Student: How does a small protein grip a site that mixes strand backbone, greasy side chains and charged groups, when every polar atom it buries must give up its water? The target is D-aminoacyl-tRNA deacylase, and the starting design is a 66-residue minibinder.

Target sequence: MRAVLQRVTKASVTVDSEVVGAIEKGICILVGITVNDEAKDIDYIVRKVLNLRIFDDESGKMWKKSVKDLDLEILSVSQFTLHAKTEKGSKPDFHLAMSSQTSKVFYETFLEKLRSAYKPDKIQGS

Starting binder: QRELILEVPEPDPEFIEIDPDDPSPSNRARILNEAERERLLRILRLPDSEEIEGGQYVQRYRLEPQ

The two are predicted to dock like this:
């Protein structure tokens, strides 16, 4: 399991030009899931996402505040290609990728744990 | 074809990684270097950035369908 975070002043996700999730200030998370991922990997990422000090404090000192400290929003999206093994121009090797059905269940478990550990109204998931 | 697009106005260039299998030193953020960032952006298959009225950039990430 791998997560890549980006600080945002706002972000949105659209499907066929329809907005299905949007946040203002906070973070955007790209989440990649593999066949070897376990519940402990979810717990680790949830803890890190909420507690990493990646925002400035009131004095402008960098790396002092977490998303949770500042009561900011989180937009999460699944991106299983974060684990792609092939560098070729052909189809990516999905050998390590979880099946689409199993990975949906695992990702929904991640979102549920994230909402539980933080605030449901601050979490947008797609 | 359905498209899932993540849109980020005025994108922050810093991407922060969390990997349970390669934990960084305790409680420190790992920022992707330039090569890692470029590799990530190729994986995301981004559309071109757009200048919007008032000179604002919006970066769009093409995501896999859910």

Tutor: We can compare each candidate with the incumbent, the best design so far. Every structure and outcome here comes from computational prediction, with nothing measured in a lab.

Student: Start with E17P. Glu17, in the binder's second strand, forms a salt bridge with target Arg2. Is this candidate expected to bind less well than the starting design?

Tutor: Yes, its predicted binding is far weaker, and no reliable pose emerges. Proline removes the charge and a backbone NH, and may distort the strand.

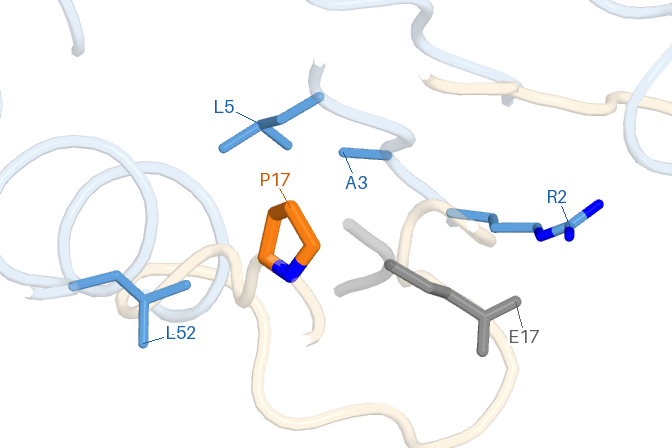
E17P overlaid on the earlier pose, with the old side chain gray, the new one orange, and target Arg2, Ala3, Leu5 and Leu52 blue. The close-ups each come from a single predicted structure, whose polar contacts are dashed; only those that persist from model to model count as bonds in the text.

Student: Binder Phe15, in a loop, rests against target Val4 and Gln6. Is F15Y predicted to be the better binder?

Tutor: No, it is predicted to be comparable. Tyrosine keeps both contacts and hydrogen-bonds to Gln6, which perhaps only repays the cost of taking its hydroxyl out of water.

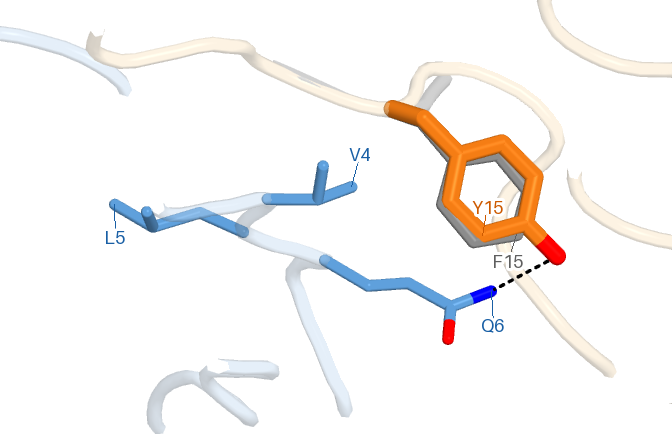
F15Y beside target Val4, Leu5 and Gln6.

Student: The binder's loop residue Ala29 touches target Trp63. Does A29Q do anything to predicted binding?

Tutor: Not really, it's neutral. Glutamine trades that contact for a hydrogen bond to target Lys48, plausibly an even exchange.

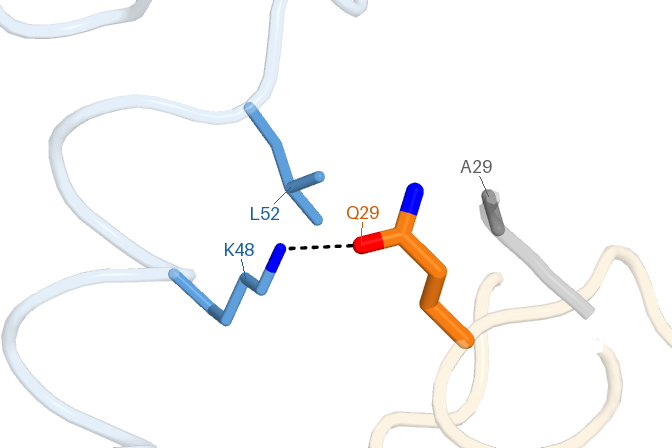
A29Q near target Lys48 and Leu52, with the old binder overlaid on the new pose.

Student: Binder Pro11, also in a loop, just grazes target Gln6. Would dropping P11T mean missing a binder predicted to be better?

Tutor: No, it is expected to bind about the same. Threonine finds no lasting contact. The binder's first residues form new backbone hydrogen bonds with target Thr14 and Asp16 but lose a salt bridge to Asp16, changes that may cancel.

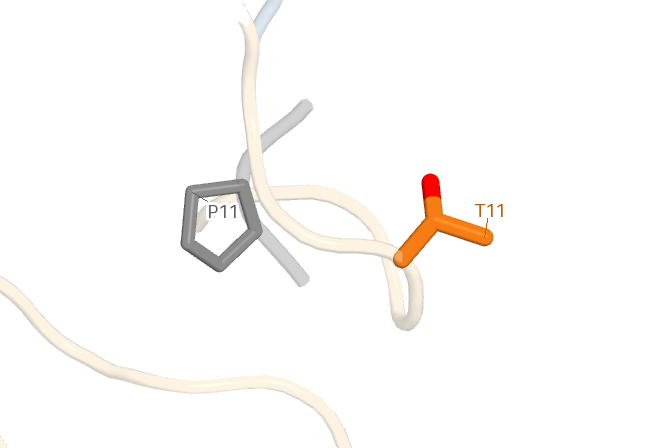
P11T, with the old binder overlaid on the new pose and no target residue close enough to draw.

Student: Leu63, in the binder's tail, leans on target Val77. Tell me if L63M compromises predicted binding.

Tutor: No, modelled binding is intact. Methionine reaches the same valine, so either greasy side chain seems to serve.

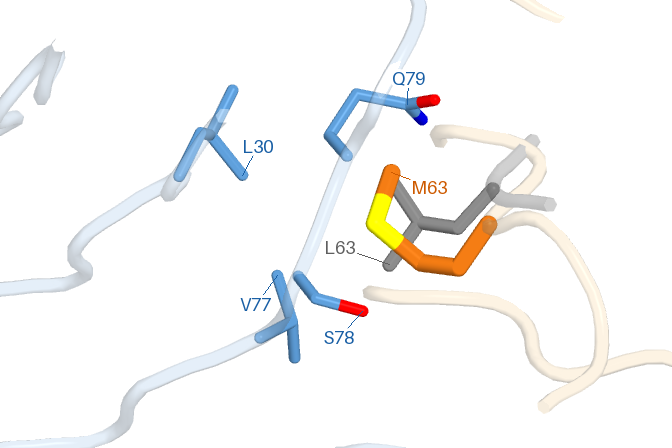
L63M among target Leu30, Val77, Ser78 and Gln79.

Student: Binder Ile18, in the second strand, pairs its backbone with target Ala3 and nestles among target Leu5, Tyr44, Ile45, Lys48, Val49 and Leu52. Would I regret ordering I18R?

Tutor: Probably, since predicted binding gets far worse. The candidate has no dependable pose, likely because a long, charged side chain suits this mostly hydrophobic pocket poorly.

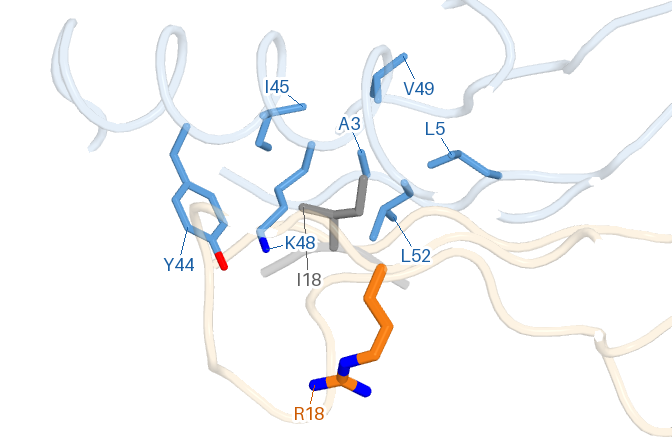
I18R overlaid on the earlier pose, among target Leu5, Tyr44, Ile45, Lys48, Val49 and Leu52.

Student: I18W replaces that same pocket isoleucine with an aromatic residue. Is it expected to bind less well than the incumbent?

Tutor: Yes, it is expected to bind much less well, again without a trustworthy pose. Being hydrophobic is apparently not enough, and the rigid indole is probably too large.

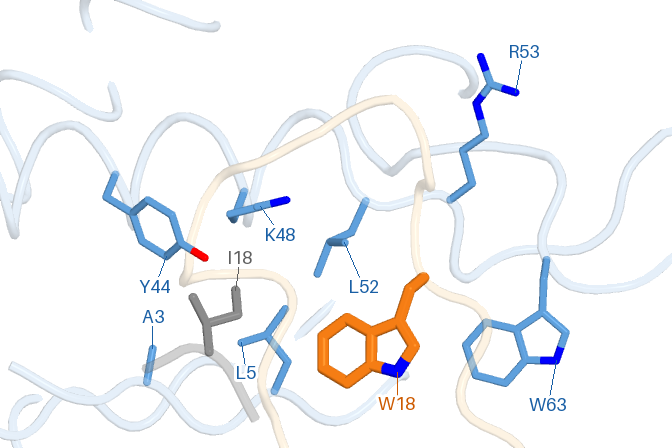
I18W overlaid on the earlier pose, near target Leu5, Tyr44, Lys48, Leu52 and Trp63.

Student: Ile43, on the binder's helix, contacts target Thr81. Is I43Y predicted to bind better?

Tutor: No, the prediction is comparable. Tyrosine lies against target Lys85 instead, which suggests room for a larger residue but little reward.

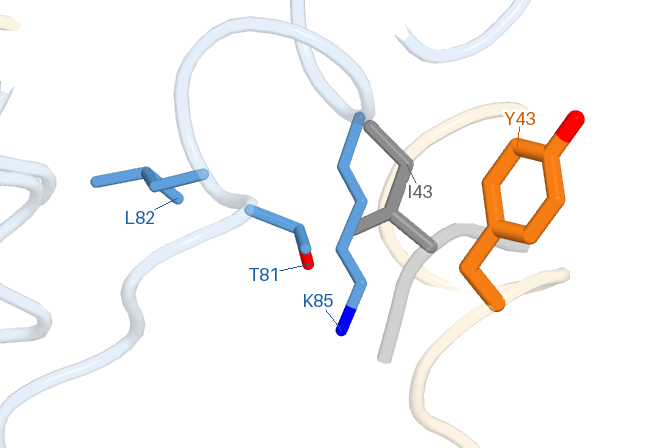
I43Y beside target Thr81, Leu82 and Lys85.

Student: Glu7, in the binder's first strand, pairs backbone to backbone with target Ser12. Does E7H affect modelled binding at all?

Tutor: Not really, it is computed to be neutral. Histidine keeps the pairing and adds packing and a hydrogen bond with target Thr14. The backbone may matter more here than the side chain.

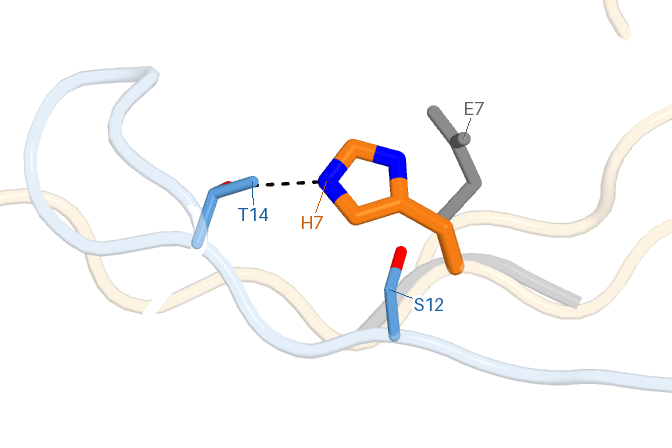
E7H beside target Ser12 and Thr14.

Student: Its neighbour, binder Leu6, sits against target Cys28. I'm tempted to drop L6E. Would I miss an improvement?

Tutor: No, drop it, as predicted binding declines steeply. No convincing pose remains, presumably because a carboxylate is costly to bury on a nonpolar patch.

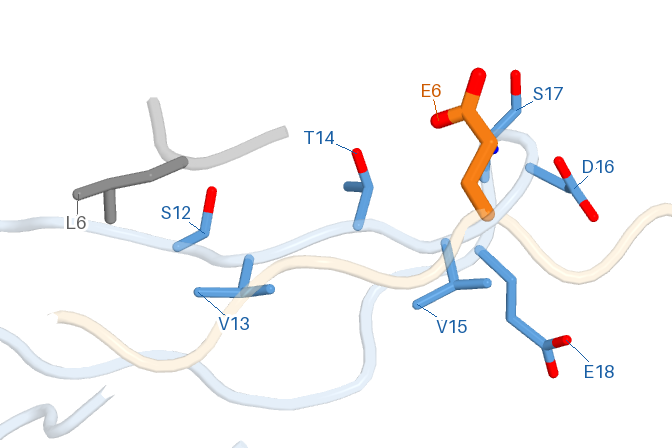
L6E overlaid on the earlier pose, alongside target Ser12 through Glu18.

Student: Tyr61, in the binder's fourth strand, hydrogen-bonds to target Gln6. Tell me whether Y61E compromises computed binding.

Tutor: Yes, severely in the prediction, and the binder's placement becomes uncertain. One lost hydrogen bond hardly explains so much, so the ring may also support the binder's own fold.

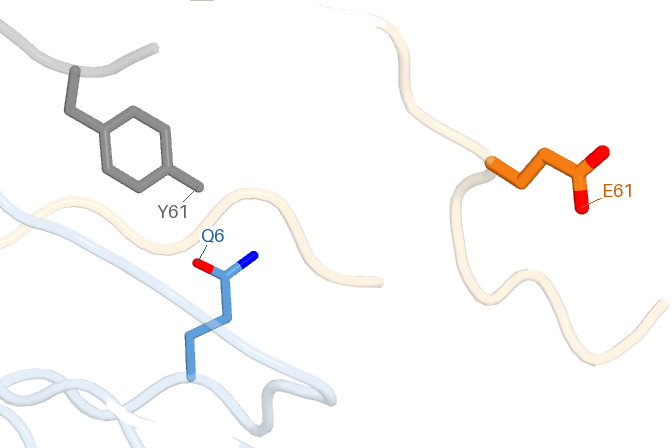
Y61E overlaid on the earlier pose, near target Gln6.

Student: Back at binder Leu6, which touches target Cys28, is L6P an order I'd regret?

Tutor: Probably. Computed binding is far worse, with no credible pose. Like glutamate, proline likely forfeits leucine's packing, and it may also disrupt the strand.

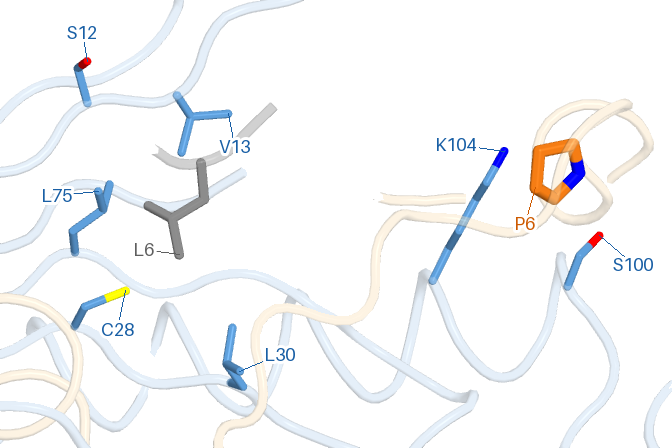
L6P overlaid on the earlier pose, near target Val13, Cys28, Leu30 and Leu75.

Student: E17I replaces binder Glu17, the salt-bridge partner of target Arg2. Would it be expected to bind less well than the incumbent?

Tutor: No, it is predicted to bind better, and this candidate replaces the starting design as the incumbent. Ile17 meets target Val4, while binder Asp19 moves against target Arg2. The original salt bridge looks dispensable. Isoleucine favors strands and proline disrupts them, which could explain both outcomes here.

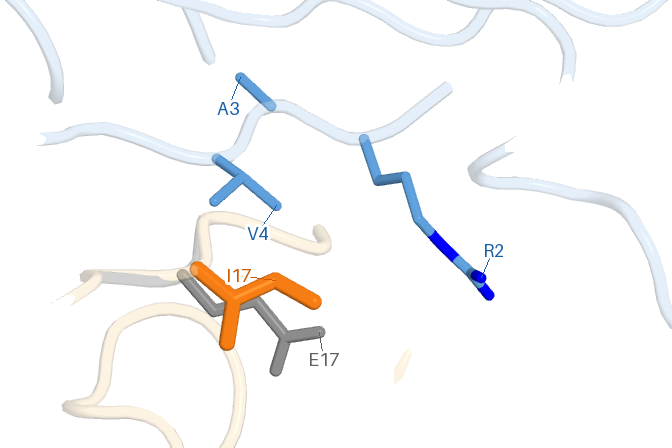
E17I beside target Arg2, Ala3 and Val4.

Student: With E17I carried forward, the binder's own Arg2, in its first strand, contacts target Val15 and Asp16. Is adding R2I predicted to be better?

Tutor: No, it is predicted to be comparable, so arginine stays. Isoleucine only brushes target Val13, Thr14 and Val15, suggesting that the old contacts contribute little.

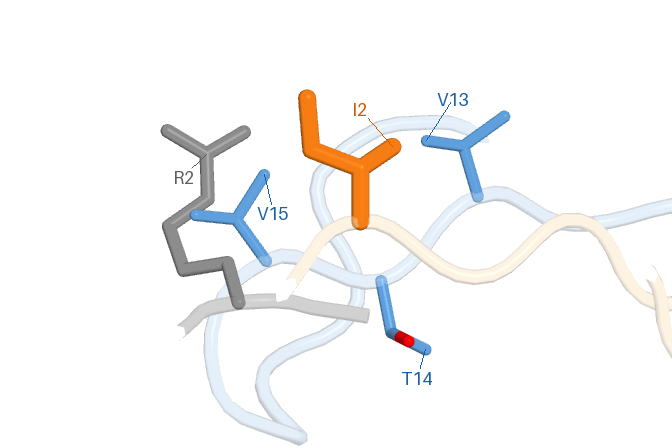
R2I near target Val13, Thr14 and Val15, with the old binder overlaid on the new pose.

Student: Binder Ile16, in the second strand, pairs its backbone with target Leu5 and presses against target Ile54 and Trp63. Does I16D do anything to modelled binding?

Tutor: Yes, it greatly weakens predicted binding and leaves no reliable pose. Aspartate is short, charged and a poor strand former, all likely drawbacks on this hydrophobic surface.

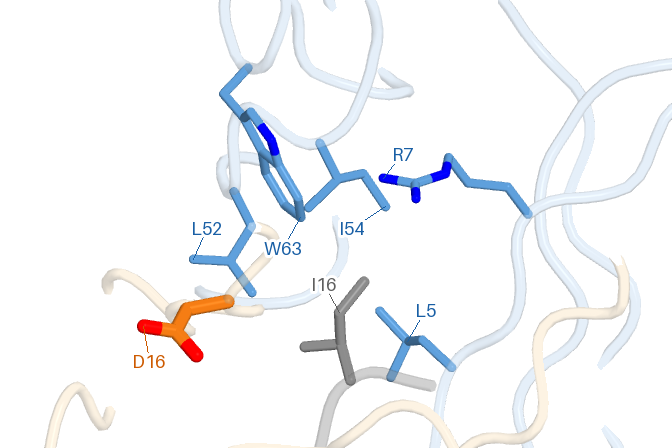
I16D overlaid on the earlier pose, among target Leu5, Arg7, Leu52, Ile54 and Trp63.

Student: I18N puts a small polar residue where binder Ile18 fills the pocket between the target's strand and helix. Would skipping it cost me a predicted improvement?

Tutor: No, skip it, because expected binding falls sharply. The pose shifts, with Asn18 hydrogen-bonding to the backbone of target Met1 and keeping only Tyr44 of its old packing partners. Binder Glu14 also loses its salt bridge to target Arg7. The amide apparently cannot replace the buried hydrocarbon.

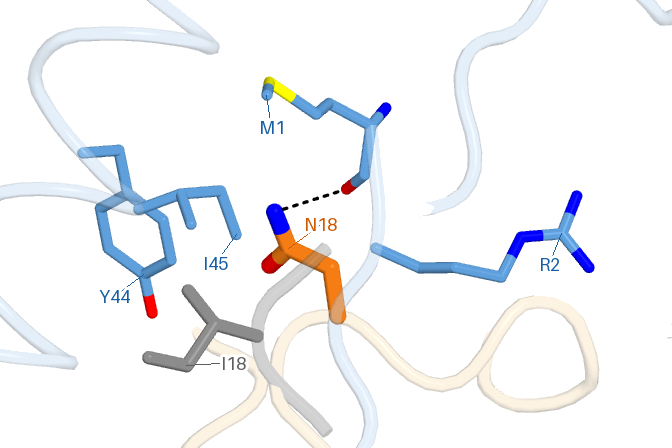
I18N near target Met1, Arg2, Tyr44 and Ile45, with the old binder overlaid on the new pose.

Student: In the incumbent's tail, Glu64 makes a backbone hydrogen bond to target Gln79 and lies against Gln79, Phe80 and Thr81. Tell me if E64P compromises computed binding.

Tutor: It doesn't. It strengthens predicted binding, and the swap is kept. Pro64 retains the hydrogen bond but gives up the packing. Binder Gln66 gains a hydrogen bond to target Ser78, and binder Arg2 to target Gln79, while some contacts disappear, including that of binder Ile17 with target Val4. Proline may stiffen the tail in a useful shape, though the contacts alone don't settle the cause.

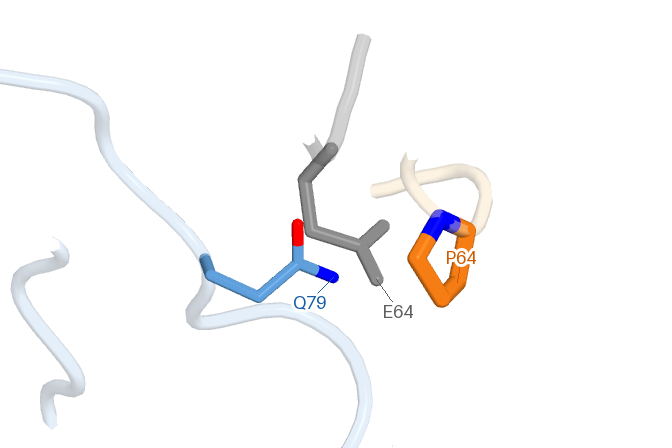
E64P beside target Gln79, with the old binder overlaid on the new pose.

Student: Which design comes out best overall?

Tutor: The one carrying E17I+E64P, which is predicted to bind far better than the start and has a confidently modelled interface.

Final binder: QRELILEVPEPDPEFIIIDPDDPSPSNRARILNEAERERLLRILRLPDSEEIEGGQYVQRYRLPPQ

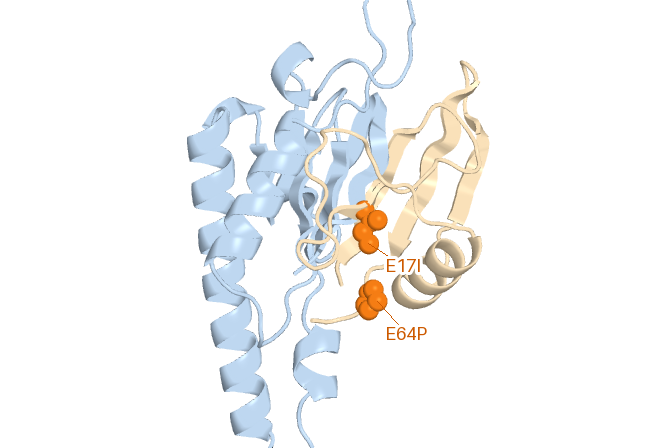
The whole final complex, with the target pale blue, the binder pale orange and the E17I+E64P side chains as orange spheres.

Student: So what does this target want from a binder?

Tutor: The predictions favor strands that pair with the target's backbone and carry well-fitted hydrophobic side chains. Keep binder Ile18 in the pocket lined by target Leu5, Ile45, Val49 and Leu52, where charged, bulky and small polar replacements all fare badly. Keep binder Ile16 against target Ile54 and Trp63, and binder Leu6 against target Cys28, a contact that survives even though the first strand's pairing slides by two residues in the final model. Binder Tyr61 also seems worth preserving, although its bond to target Gln6 is absent from that model.

They also favor strand-friendly isoleucine at binder position 17 and proline in the tail at 64. Avoid proline at strand positions 6 and 17, and acidic residues at 6, 16 and 61. Extra side-chain hydrogen bonds at 7, 15 and 29 bring no predicted gain.